Student: A lone histidine sits among leucines and acidic residues at this site on a tetratricopeptide repeat family protein from Synechococcales.

The target is: MKASSCLEDLNLQRLDKALDHCNAVVVSHPGNPVPLTDRSLIQTLMGRDEEACADVSQALSLLKDQNKSRDPLLEHELDVRQQSCKQRDTMAGNG

The starting antibody Fv is: VH: EVQLVESGGGLVQPGRSLTLSCGASGFLFIIYGMHWVRQAPGKGLEWVSGISALGDDIGYADSVKGRFIISRDNAKNSLYLHMRSLTAEDTALYYCAKGEKYYYSSRSTFAYWGQGTLVTVSS VL: QSVLTQPPSVSAAPGQKVAISCSGSTSNIGALPVSWYQQFPGTAPKLLLYDNDERPSGIPDRFSGSKSGTSATLGITGLQTGDEAVYFCSTFDDILFAFLFGGGTKLTVL

Predicted structure:
Amino acid sequence: MKASSCLEDLNLQRLDKALDHCNAVVVSHPGNPVPLTDRSLIQTLMGRDEEACADVSQALSLLKDQNKSRDPLLEHELDVRQQSCKQRDTMAGNG
Amino acid sequence: EVQLVESGGGLVQPGRSLTLSCGASGFLFIIYGMHWVRQAPGKGLEWVSGISALGDDIGYADSVKGRFIISRDNAKNSLYLHMRSLTAEDTALYYCAKGEKYYYSSRSTFAYWGQGTLVTVSS
Amino acid sequence: QSVLTQPPSVSAAPGQKVAISCSGSTSNIGALPVSWYQQFPGTAPKLLLYDNDERPSGIPDRFSGSKSGTSATLGITGLQTGDEAVYFCSTFDDILFAFLFGGGTKLTVL
């Protein structure tokens, strides 16, 4: 299965099936930030924000280890999501 | 079938504001980045703005930064461009274009385009 | 003036071939993939090539792409009068953090 296949034929009525498929893609491609990025989107759509933020952090860590080569838009998008995750934690802490 | 339908263009005076809309159908809107691209009459293409699937990553061309705001409503499958402080240089046909998945890529493509909505900025 | 430079026009006879160049820099064509768009008068642009040399479904193999260093080329063989259009290259620039289009090349088949 390809590293980019998590979101192929995604069905909003079957997000659990999409998540199961993407879990297998993540396991098949260790060290690749792409399936983690895709899984974070599925988890966000399911309302699983803490799990989505964990995948964002792991994907960023993997990009850092790869010496940040040729994917500046992916890195930027993940940085933005990480800031949103930090803002969510801050707002919850102020409650 | 992928369909993108822009609306909201028209004739406006300099300094005024205008909001463009784009209705999308035929694809799962919420997993794709979306863009506005404009073309002045008789001129080439200029990327104006883009927004990620979740709406959390936004880019603007330098020529419109601080004046234009892109947004999306994923529940309505709709993309918006709010334009302020319009000048004659903003006169163009504005296209809505479907981008790539939120993860970018290596494929900087605009696979599907609407037919455009015309904005004319004139006294 | 476009950051991505294309010749303003090219021409060739039916059945012949033509190459349309797109010149950029290390922050754009040199680092990121190139796409090409075809635009007929009065219509929206149409994706012709992506990822430097990939053809979407429905685009015949007489359209081809290549890239070397900071330059990209669209090749068209077996020219037909229906190929008369404006052709734009496009890519992302990782310093400007913006998508770019070339200025466009008008192809005339005569």

How should I read each round?

Tutor: Structures and outcomes alike are computed, so binding here is a prediction and never a measurement. Each round is compared with the parent, the best design so far. Antibody residues are marked heavy or light and numbered sequentially along each chain; unmarked residues are the target's.

Student: Light Asp94, in CDR-L3, rests against Pro72. What does light Asp94Ser do?

Tutor: Predicted binding is weaker, so the parent stays. Serine makes no lasting contact, probably being too short to reach the proline ring.

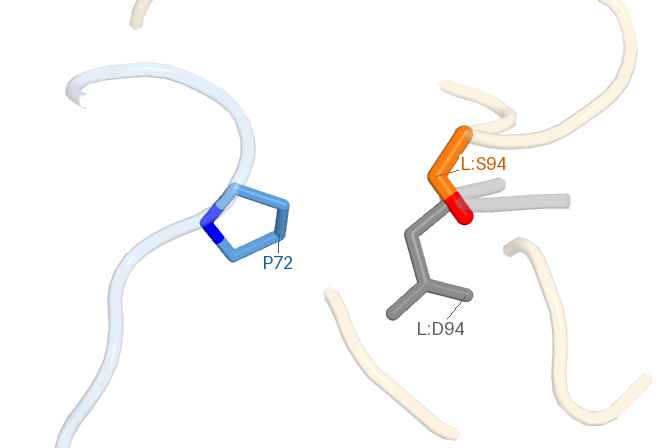
Light Asp94Ser near Pro72, with the old side chain gray, the new one orange and the target blue. Dashes in these pictures mark polar contacts in a single prediction; the text follows the consensus of the predictions, so the two can differ.

Student: In CDR-H2, heavy Asp56 and Asp57 both touch Val80, and the latter hydrogen-bonds to His76. What about heavy Asp56Ile/Asp57Tyr?

Tutor: The pair comes out ahead in the prediction and becomes the parent. Heavy Ile56 lies against Glu77, Val80 and Arg81, and heavy Tyr57 against Leu73 and His76. The antibody shifts, and heavy Ser105 and Ser106 gain hydrogen bonds to Asp71. Shedding two negative charges near Glu77 may help, though neither substitution can be credited alone.

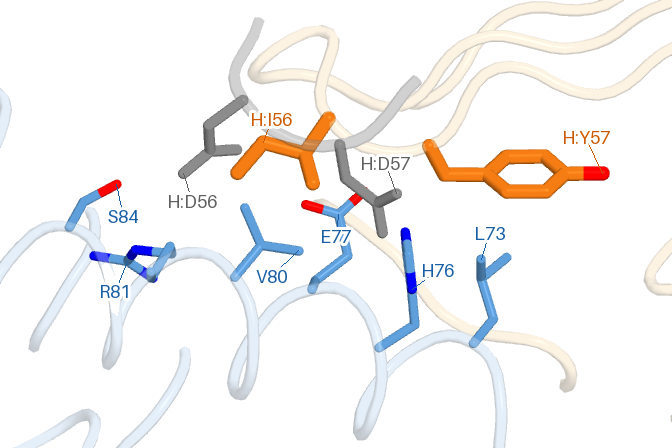
Heavy Asp56Ile/Asp57Tyr with Leu73, His76, Glu77, Val80 and Arg81.

Student: Heavy Ser52 hydrogen-bonds to Glu77. How does heavy Ser52Asp fare?

Tutor: It is computed to be strongly unfavorable. The aspartate puts a negative charge beside Glu77, and heavy Ile56 loses its contacts, suggesting that repulsion pushes the loop away.

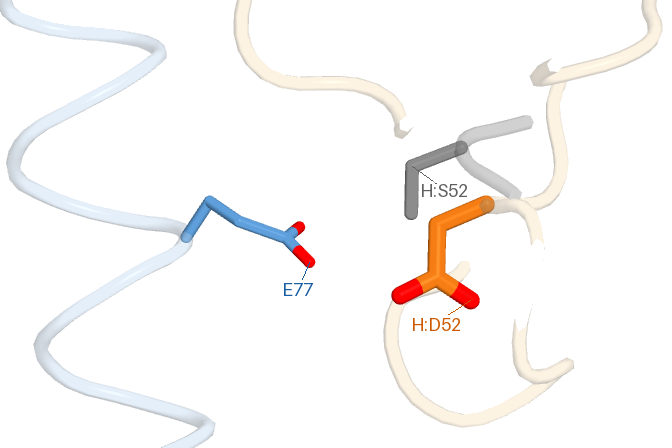
Heavy Ser52Asp beside Glu77.

Student: Heavy Lys101, in CDR-H3, has no consistent partner in this parent. And heavy Lys101Pro?

Tutor: It comes out behind in the prediction. Proline finds no partner either, so contacts don't explain the result; its ring may constrain the loop.

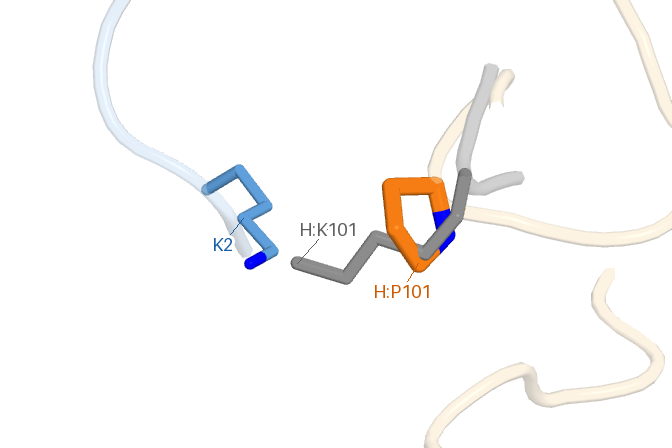
Heavy Lys101Pro with the target's Lys2.

Student: Heavy Ser106 bonds to Asp71 through backbone and side chain, and also touches Pro72 and Leu73. What follows from heavy Ser106Gly?

Tutor: Predicted binding is much weaker. Only its backbone bond survives, and heavy Ser105 also lets go of Asp71. The hydroxyl seems to secure a small network around that carboxylate.

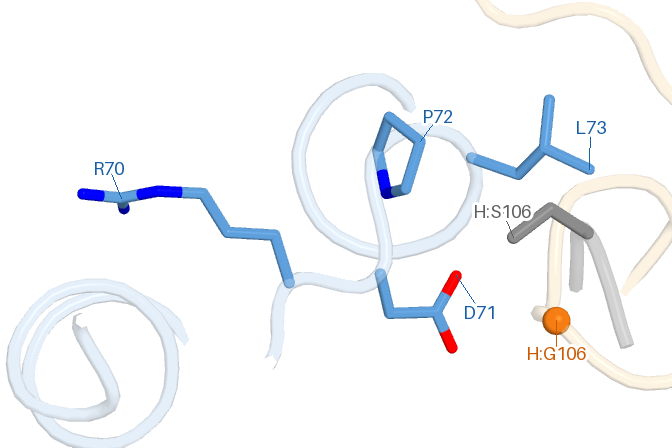
Heavy Ser106Gly with Arg70, Asp71, Pro72 and Leu73.

Student: Heavy Tyr102 leans on Leu7 and Glu8. What happens with heavy Tyr102Gly?

Tutor: It is predicted to be beneficial and is carried forward. Glycine only grazes Leu7 and Leu41, but heavy Lys101 now reaches Leu7, and heavy Tyr103 gains Ser40 and Leu78. Removing the ring plausibly lets its neighbors settle in.

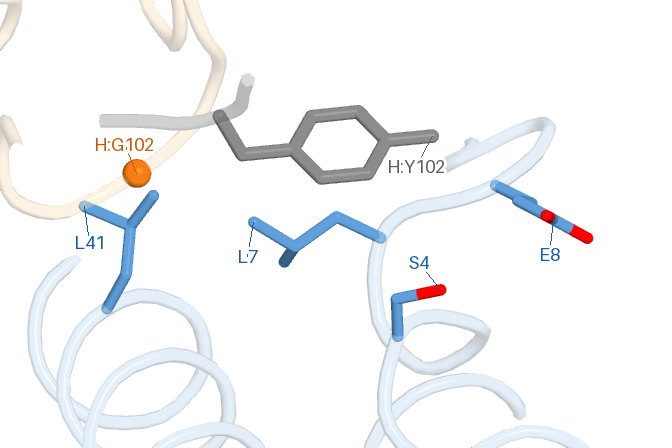
Heavy Tyr102Gly with Ser4, Leu7, Glu8 and Leu41.

Student: Heavy Ser105 hydrogen-bonds to Asp71. What of heavy Ser105Leu?

Tutor: That falls far behind in the prediction. Leucine cannot make the bond and merely brushes Glu77. Heavy Arg107 gains a salt bridge to Asp71, but heavy Ser52 and Ile56 lose Glu77, so the greasy bulk appears to disturb the wider fit.

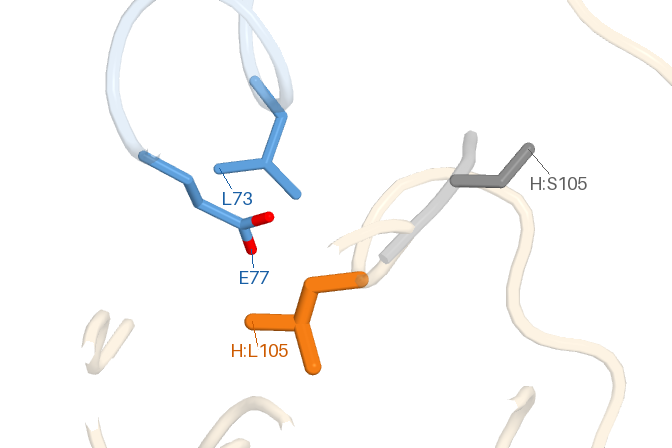
Heavy Ser105Leu with Leu73 and Glu77, the old binder laid onto the new pose.

Student: Heavy Gly102 has little contact, while heavy Tyr103 nestles among Thr37, Glu77 and Leu78 and hydrogen-bonds to Ser40 and Arg81. How about heavy Gly102Asp/Tyr103Gln?

Tutor: Together they are predicted to be highly deleterious. The aspartate sits near Asp38, a like charge, and glutamine only skims Thr37 and Asp38. Repulsion, the missing ring or both could be responsible.

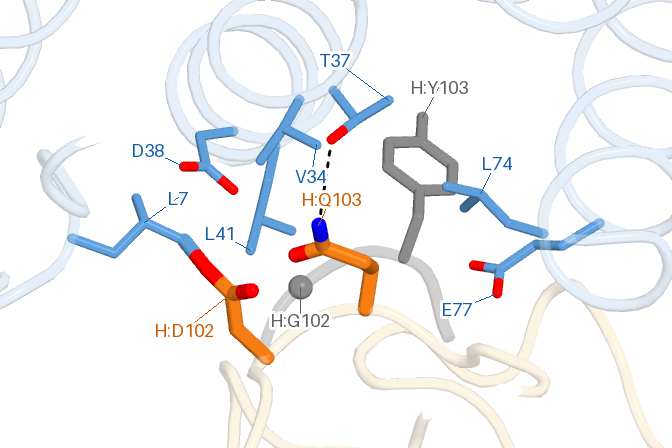
Heavy Gly102Asp/Tyr103Gln with Thr37, Asp38, Leu41, Leu74 and Glu77.

Student: Heavy Leu28, in CDR-H1, touches Leu10 and Leu12, and heavy Leu54 touches Leu41. What does heavy Leu28Ala/Leu54Phe give?

Tutor: Much weaker predicted binding. Alanine keeps only Leu12. Phenylalanine spreads across Leu41, Thr44 and Leu45, yet heavy Ile31 loses Leu41 and heavy Tyr103 loses Ser40. Lost hydrophobic cover or crowding might each contribute.

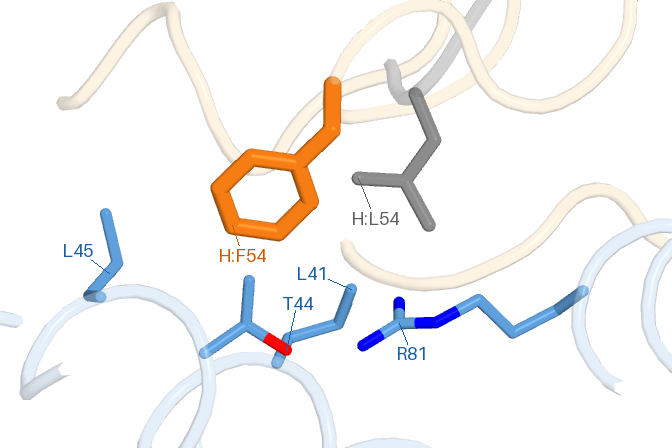
Heavy Leu54Phe with Leu41, Thr44, Leu45 and Arg81.

Student: Heavy Tyr104 lies against Leu73 and Glu77, with backbone bonds to Leu74 and Glu77. And heavy Tyr104Gly?

Tutor: This is computed to be favorable, making it the new parent. Glycine retains just the backbone bond to Glu77. The contacts offer no clear explanation, though flexibility may ease the loop's fit.

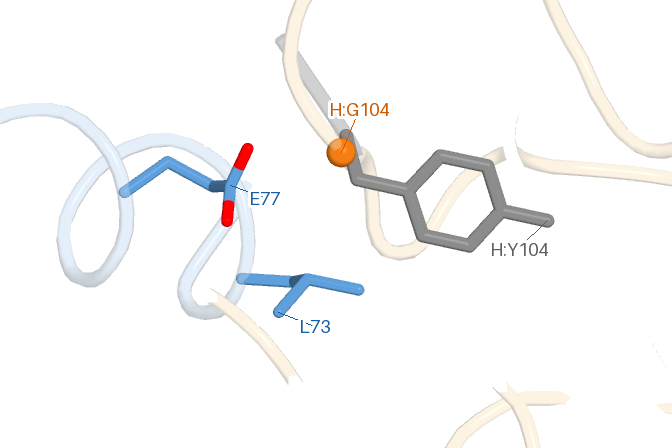
Heavy Tyr104Gly with Leu73 and Glu77.

Student: Heavy Arg107 only grazes Arg70 and Asp71. What does heavy Arg107His change?

Tutor: It is predicted to be neutral, and the parent stands. Histidine bonds to the backbone of Arg70 and rests on Asp71, but contacts this peripheral may add little.

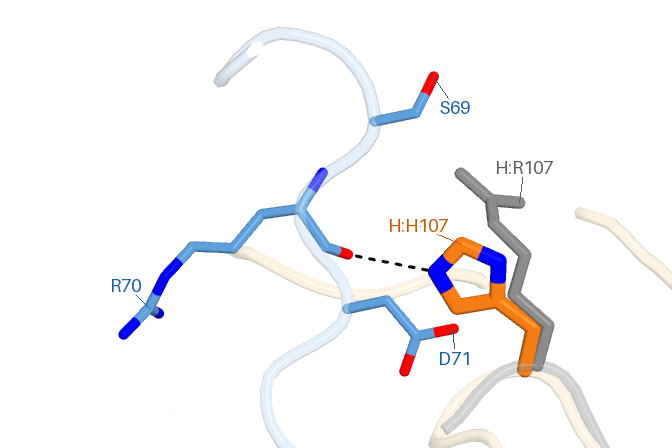
Heavy Arg107His with Ser69, Arg70 and Asp71.

Student: Light Phe97 covers Pro72, Leu73 and His76. How does light Phe97Val do?

Tutor: Predicted binding weakens. Valine holds none of the three, presumably lacking the ring's reach and breadth.

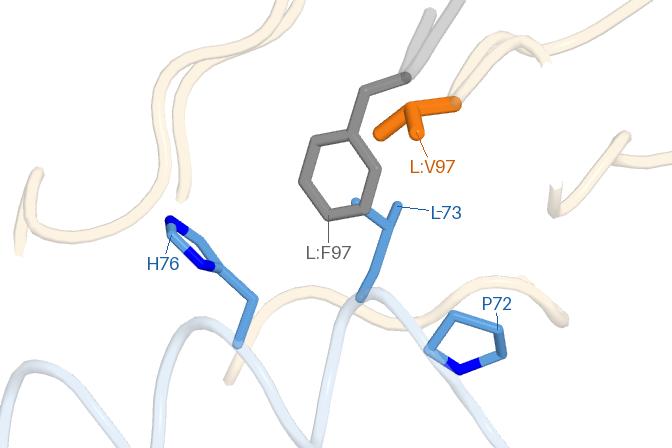
Light Phe97Val with Pro72, Leu73 and His76.

Student: Heavy Leu54 touches Leu41, and the backbone of heavy Gly104 bonds to Glu77. What about heavy Leu54Gly/Gly104Arg?

Tutor: The pair comes out behind in the prediction. Arginine meets Leu73 and forms a salt bridge with Glu77, while heavy Gly54 loses Leu41. The missing leucine or renewed bulk in CDR-H3 may outweigh the charge pairing.

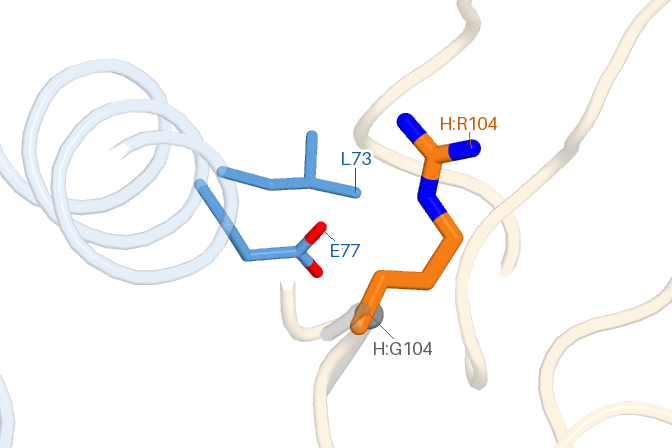
Heavy Gly104Arg with Leu73 and Glu77.

Student: Heavy Tyr103 hydrogen-bonds to Ser40 and Arg81, and heavy Ser106 to Asp71. What comes of heavy Tyr103Phe/Ser106Asn?

Tutor: The combination is computed to be unfavorable. Phenylalanine keeps most of the packing but neither hydrogen bond, and asparagine bonds to Asp71 only through its backbone. The lost hydroxyls are the likely cause, though their shares cannot be separated.

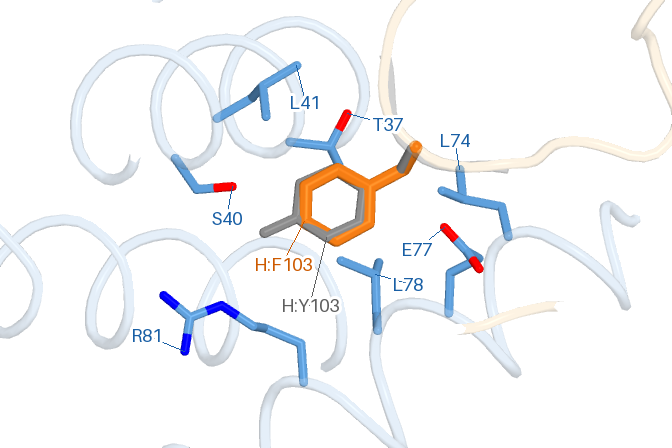
Heavy Tyr103Phe with Thr37, Ser40, Leu74, Glu77, Leu78 and Arg81.

Student: Heavy Ile30 touches Leu12, and heavy Ala111 has no regular contact. And heavy Ile30Val/Ala111Glu?

Tutor: Predicted binding is about the same, so the parent is kept. Valine just brushes Leu45 and glutamate finds no partner, suggesting some tolerance at these positions.

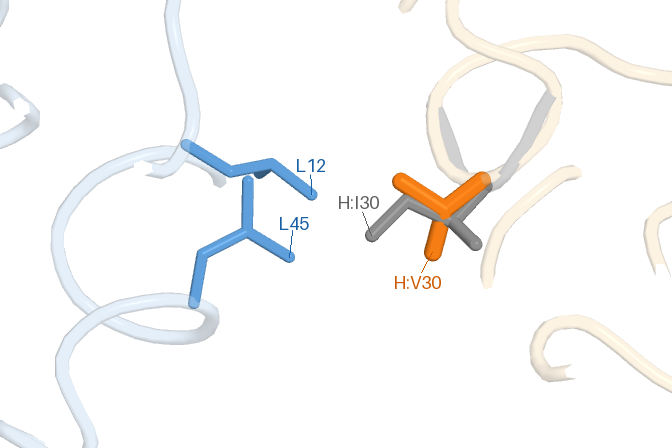
Heavy Ile30Val with Leu12 and Leu45.

Student: Which design is best overall?

Tutor: The one carrying heavy Asp56Ile/Asp57Tyr/Tyr102Gly/Tyr104Gly. Its predicted binding is far stronger than the starting antibody's, and its interface is modelled with confidence.

Its sequence is: VH: EVQLVESGGGLVQPGRSLTLSCGASGFLFIIYGMHWVRQAPGKGLEWVSGISALGIYIGYADSVKGRFIISRDNAKNSLYLHMRSLTAEDTALYYCAKGEKGYGSSRSTFAYWGQGTLVTVSS VL: QSVLTQPPSVSAAPGQKVAISCSGSTSNIGALPVSWYQQFPGTAPKLLLYDNDERPSGIPDRFSGSKSGTSATLGITGLQTGDEAVYFCSTFDDILFAFLFGGGTKLTVL

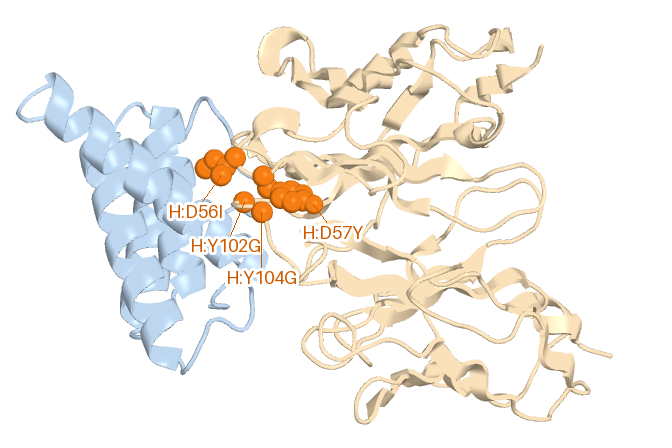
The final complex, with the target pale blue, the binder pale orange and side chains that differ from the start as orange spheres.

Student: So what does this target want from a binder?

Tutor: The predictions favor hydrophobic cover combined with small hydrogen-bond donors. Pro72, Leu73 and His76 suit aromatic rings such as light Phe97 and heavy Tyr57, with light Asp94 alongside Pro72. Val80 takes heavy Ile56, while Leu10, Leu12 and Leu41 appear to suit heavy Leu28 and Leu54. The acids pair with serines: heavy Ser52 for Glu77, and heavy Ser105 and Ser106 for Asp71. Heavy Tyr103 reaches Ser40 and Arg81, and does best flanked by glycines.

They disfavor negative charge near Glu77 and possibly Asp38, bulk on either side of heavy Tyr103, proline at heavy 101, and losing the hydroxyls that hold Asp71.